The target is a cupin domain-containing protein from Nocardia.

Target sequence: MKENLMYLEPKQAKVIFPPDIFTGLGWIDFIYRGRELSQARLNTLLFSPGSRTAWHCIGLGQTLHVTEGSGLVVARDEFVIPVRTGDTVRISPGEEYWQGAMPDSFVSMLALWEGDEVVVGEHIPDAEYAAAVSVARRLPAG

Starting nanobody, numbered sequentially along the chain: QVQLVESGGGLVQVGGSLRLSCVVSGSVSFKGKIGWYRQAPGKRREMVADIFKSGNAYYAGSVKGRFTISRDNAKKTSYLQMNNVKPEDTGVYYCRLFSKKVYWGQGTQVTVSS

The two are predicted to dock like this:
């Protein structure tokens, strides 16, 4: 068997946020997608101010790490976590949530998950987004 | 039009078993996550069990080991097998599908008699 110790992964072009999954403007960098034994999925998501995902859940959960800016992660039952540079949020398997940027900042997040079991629901209307932002602004810094 | 119809509820003695069914009909994808929630009088509706299309299932701590959720994707149906039932399991059991939207059934009553 021939084995490669390491190699440089080819660069991929950024993709604008698909409107069926996101509200507002942003970009996806596809960093890595495992194959065969590896089920790893790693992207960077760059959210413009006010942009956000739809409701979704991932079968094995997801880790979000904020590399720059200010945003929020919102679960069912009005559970809101404001996030900023350096913060890491672990979303448990099956949890329903959305994430996005604050209205006055970009936010960049590394998104790491496993497998392809992803369910995407409804978009977050402006009024619901604004309500979540209001909650986030009242929460104390961590 | 989408409908979730629960069946199989009723009266069951403590320690007994009951099987609930939820049939999903209408123009909806059965690719999402389907589950069971319950509501006792005067309490909030709580998750009991959820199951993905893959068969991966998640349970509330209070029912783990006693309840088993399953789904038949061909029949667009979910089942909740309730074993060793307790008085605390009494309530209205609702089927819930998370897909493009959240869909709820009308509920089926389960009453555990001592």

All structures and binding effects described here are computed predictions, not experimental measurements.

## Design 1: S54T, F98L

In the binder's CDR2, S54 hydrogen-bonds to target E117. In CDR3, F98 rests against the strand residues W55, H56, C57, E96, V119 and G121 of the target. With both substitutions, predicted affinity is about the same, and the parent sequence stays. T54 keeps the hydrogen bonds and adds packing against E117, while L98 retains only E96 and V119. Gains and losses may offset each other.

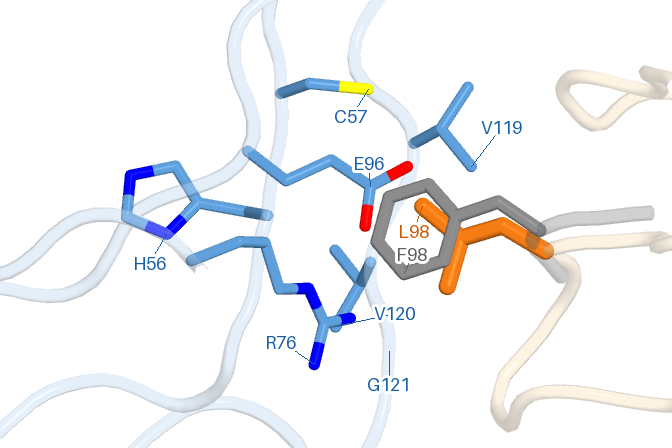
F98L near target H56, C57, E96 and V119, with the old side chain gray, the new one orange and target residues blue. Dashes in these pictures mark polar contacts in a single prediction; only those that persist from model to model count as bonds in the text.

## Design 2: N56F, R96N, K100H

Binder N56 in CDR2 grazes target E117. In CDR3, R96 forms a salt bridge with target E96, and K100 makes a backbone hydrogen bond with target E122. This design underperforms badly in silico and yields no reliable pose. Losing the salt bridge is a plausible cause, but the three effects cannot be separated.

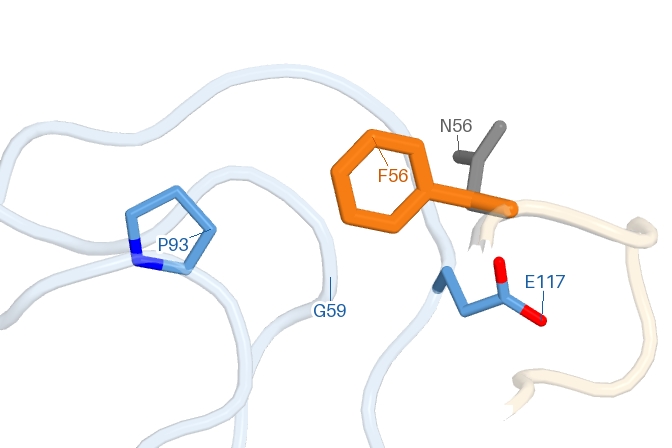
N56F laid onto the parent's pose, near target G59, P93 and E117.

## Design 3: V102T

Binder V102, in CDR3, only brushes target R76. The substitution is predicted to strengthen binding, and this design becomes the parent sequence. T102 hydrogen-bonds to target E122 through both backbone and side chain, although the salt bridge from framework R44 to target D77 disappears. Threonine is about the size of valine, and its hydroxyl probably suits the nearby carboxylate better than a methyl group does.

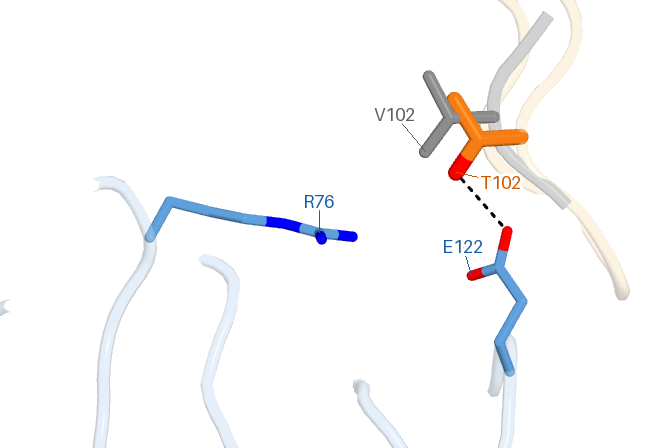
V102T with target R76 and E122.

## Design 4: N56R

Binder N56 has just its faint contact with target E117. With arginine there, predicted affinity is essentially unchanged, so the substitution is not kept. R56 lies against the target's loop residues G59 and L60 and forms a salt bridge with E117. These contacts look favorable and do not explain the flat result.

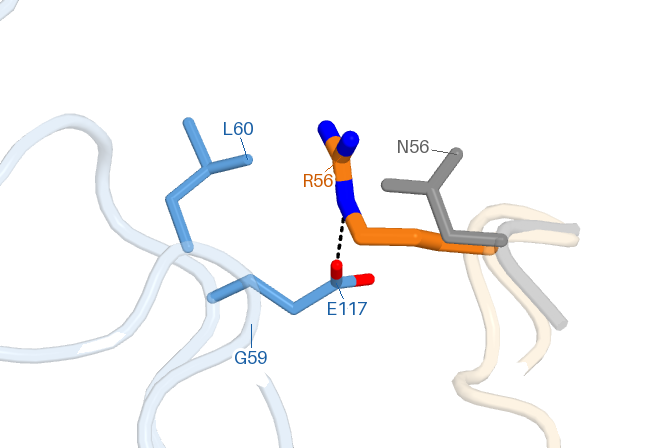
N56R with target G59, L60 and E117.

## Design 5: F52Y, S54A, S99D

Binder F52, in CDR2, covers target C57, G59, G94, E117 and V119. S54 hydrogen-bonds to E117, and S99 in CDR3 skims the target strand from V119 to G121. The modelled interface deteriorates sharply. Y52 keeps the same contacts, but A54 loses its hydrogen bonds and D99 hardly reaches V120. The missing hydroxyl at 54 may matter, as may adding a negative charge near an acidic surface.

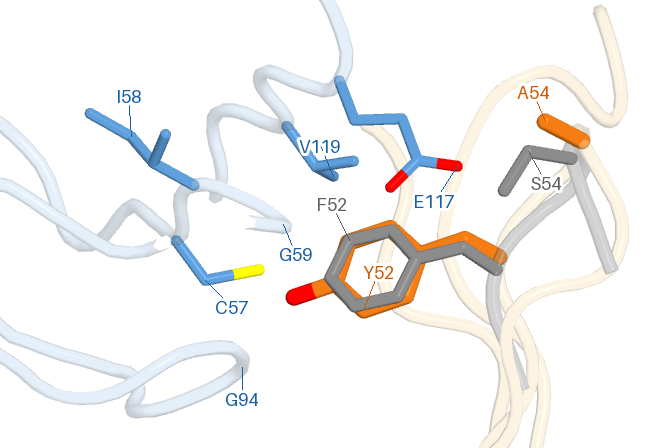
F52Y and S54A near target C57, G59, G94, E117 and V119.

## Design 6: F52L, F98S, S99N

Binder F52 and F98 provide the two broadest packing surfaces, both touching target C57 and V119, while S99 makes little contact. Predicted affinity falls steeply. L52 packs only against target E117, and S98 and N99 scarcely meet the target. Removing both rings at once probably leaves too little of this patch covered.

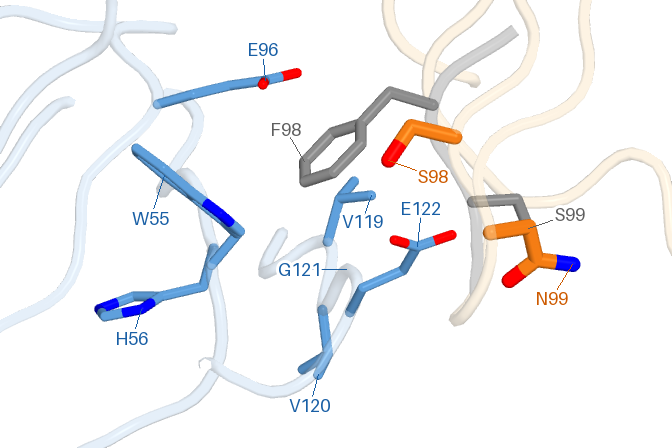
F98S and S99N near target W55, H56, E96 and V119 to E122.

## Design 7: Y58L, S99Y

Binder Y58, in CDR2, packs against target P93 and hydrogen-bonds to the backbone of G59. S99 lightly touches target V119 to G121. The pair outperforms the parent sequence in silico, and both substitutions carry forward.

L58 gives up the hydrogen bond but sits against target P93 and G94, while Y99 remains peripheral. Leucine may fit this nonpolar turn well, though neither substitution is tested alone. Binder K100 gains a backbone hydrogen bond with target V120, but that also appears in designs 1, 5 and 6, so it cannot explain the gain by itself.

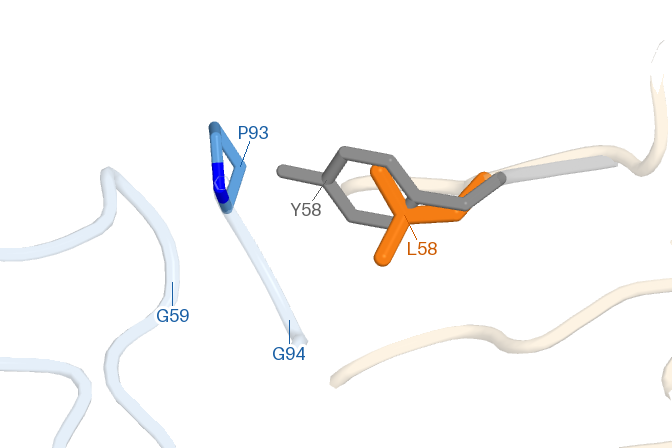
Y58L with target G59, P93 and G94.

## Design 8: R96Y

Binder R96 pairs with target E96 but also sits close to the like-charged target R76. Tyrosine here is predicted to weaken binding greatly. Y96 hardly touches E96, and binder S54 loses its backbone hydrogen bond to E117. This single substitution suggests that the salt bridge is worth much more than any relief from repulsion by R76.

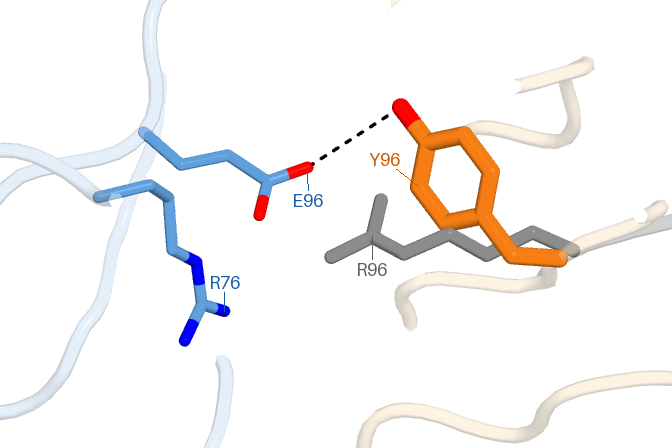
R96Y with target R76 and E96.

## Design 9: F52H, N56K, R96N

Binder F52 spans the patch around target C57 and V119, N56 grazes E117, and R96 pairs with target E96. The design fares far worse in silico, with no dependable pose to inspect. Losing R96 could be enough, given design 8, and a more polar ring at 52 may add to the cost.

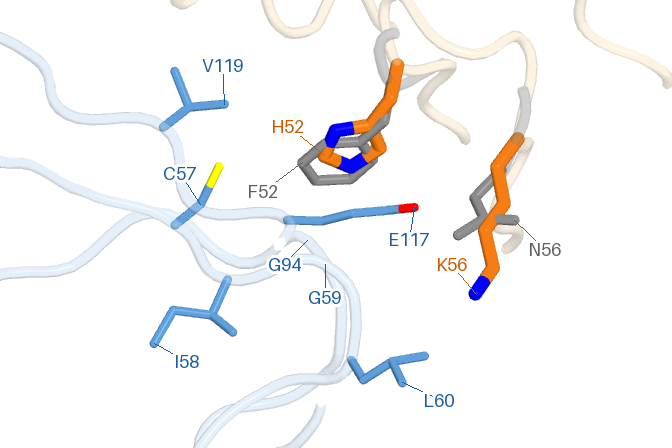
F52H and N56K near target C57, G59, L60, E117 and V119.

## Design 10: G32D, S54K, K101Q

Binder G32, in CDR1, brushes target V119. S54 hydrogen-bonds to E117, and K101 in CDR3 lies against E122. Predicted affinity drops heavily, and the pose is too uncertain to assign contacts. Lysine might seem a natural partner for E117, but it could be too long for a position where serine already reaches. The other two substitutions may also contribute, since both make the binder more negative.

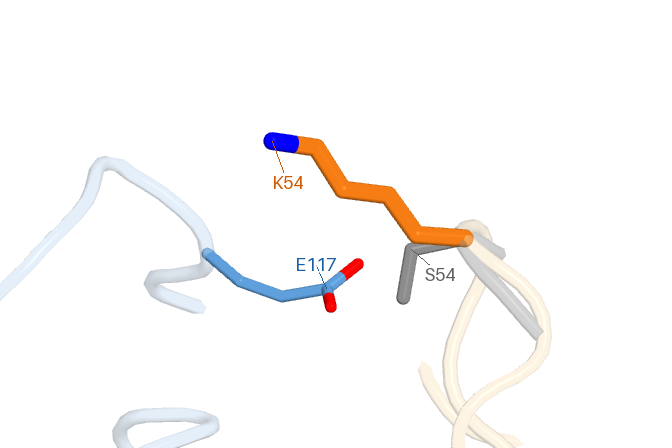
S54K laid onto the parent's pose, beside target E117.

## Design 11: K53E, S54T, N56R

All three CDR2 positions lie near target E117: S54 hydrogen-bonds to it, while K53 and N56 make only glancing contact. The modelled interface improves, giving a new parent sequence with all three substitutions.

T54 both hydrogen-bonds to and packs against E117. R56 forms a salt bridge with it and also covers target G59 and L60, while E53 has no lasting target contact. A hydroxyl and a positive charge around one carboxylate make chemical sense. Still, N56R alone made no clear difference in design 4, so the gain can only be credited to the group.

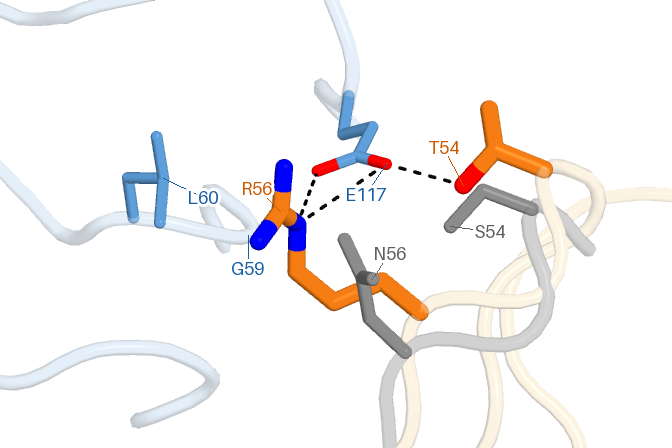
N56R and S54T with target G59, L60 and E117.

## Design 12: G32S, R56T, F98I

Binder G32 skims target V119, R56 pairs with E117, and F98 covers its broad patch, which now includes V120. Together, the substitutions are predicted to weaken binding considerably. S32 remains marginal, T56 has only a hydrogen bond to E117, and I98 packs against V119 alone. Binder D50 also comes close to the like-charged target E96. Reduced packing at both 56 and 98 is a likely contributor.

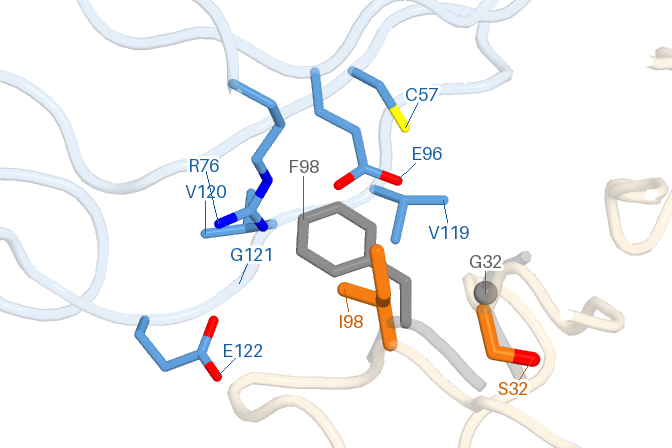
F98I and G32S near target C57, E96 and V119 to E122.

## Design 13: G32Y, Y99L

Binder G32 and Y99 both lightly touch target V119, and Y99 also brushes V120. This design underperforms the parent sequence in silico. L99 packs against V119, whereas Y32 finds no stable partner. The contacts do not account for the decline, though replacing glycine could restrict the shape of CDR1.

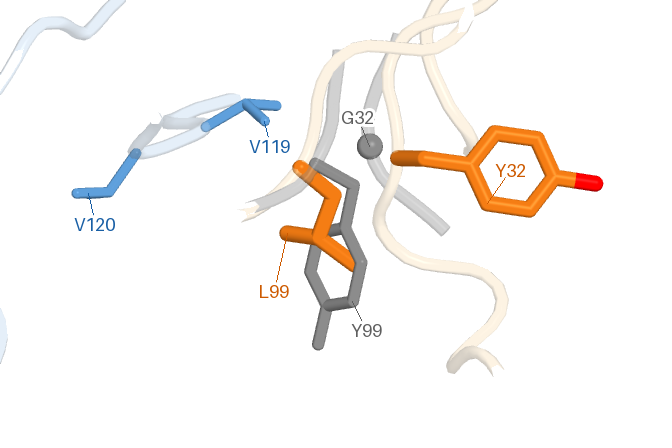
Y99L and G32Y with target V119 and V120.

## Design 14: F98R

Binder F98 lies across target W55 to C57, E96 and V119 to G121. With arginine in its place, predicted affinity falls a long way. R98 forms salt bridges with target E96 and E122 but loses most of the ring's packing. Binder K33 and F52 also lose contact with target G94, and R56 with G59. Charge pairing apparently cannot replace a nonpolar side chain here, and it may shift the neighboring loops.

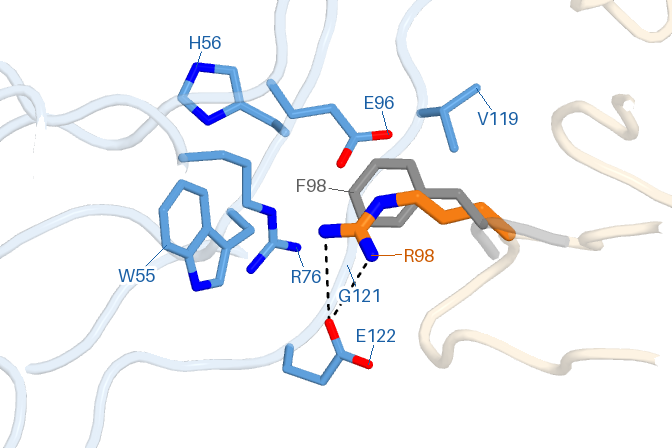
F98R with target W55, H56, E96, V119 and E122.

## Design 15: R56Y, Y99N, K100G

Binder R56 pairs with target E117 and rests on G59 and L60. Y99 grazes V119 and V120, and K100 makes a backbone hydrogen bond with V120. The modelled interface deteriorates severely. Y56 keeps the loop packing but loses the salt bridge, N99 stays peripheral, and G100 preserves the backbone bond. The lost charges or a more flexible CDR3 could be responsible.

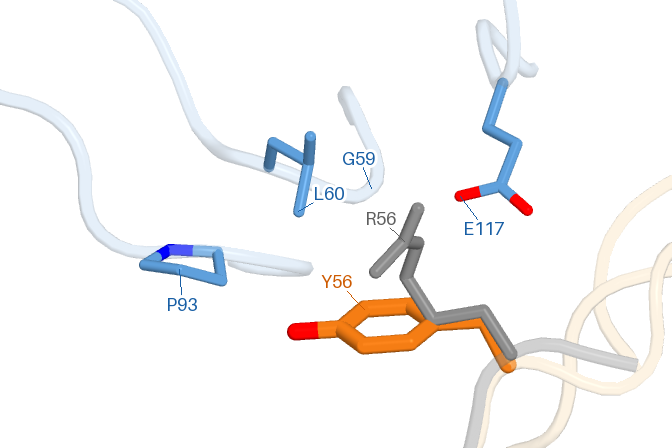
R56Y with target G59, L60, P93 and E117.

## What the predictions favor

The best design is design 11, which carries K53E, S54T, N56R, Y58L, S99Y and V102T. It has a confidently modelled interface and far outperforms the starting nanobody in silico.

Final sequence: QVQLVESGGGLVQVGGSLRLSCVVSGSVSFKGKIGWYRQAPGKRREMVADIFETGRALYAGSVKGRFTISRDNAKKTSYLQMNNVKPEDTGVYYCRLFYKKTYWGQGTQVTVSS

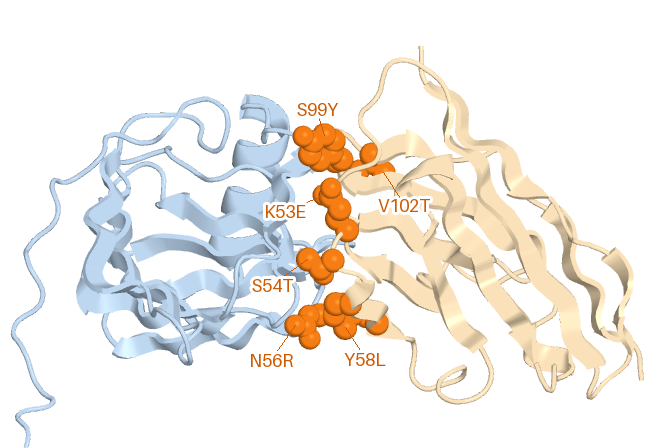
The final complex, with the target pale blue, the binder pale orange and side chains that differ from the start as orange spheres.

The predictions favor a nonpolar core, with binder F52 and F98 covering the patch around target C57 and V119. Leucine at 98 is tolerated alongside S54T, but arginine is not, and designs with serine or isoleucine there fare poorly. So does every design that replaces F52 or G32, though always with other substitutions.

Around that core, the target's glutamates call for positive charges and hydroxyls. Binder K33 and R96 pair with target E96, T54 and R56 engage E117, and T102 hydrogen-bonds to E122. At the edges, binder L58 packs against target P93, and the backbone of K100 bonds to V120.

The clearest lessons come from single substitutions: the predictions favor threonine over valine at binder position 102, and they disfavor giving up R96 or putting a positive charge at 98.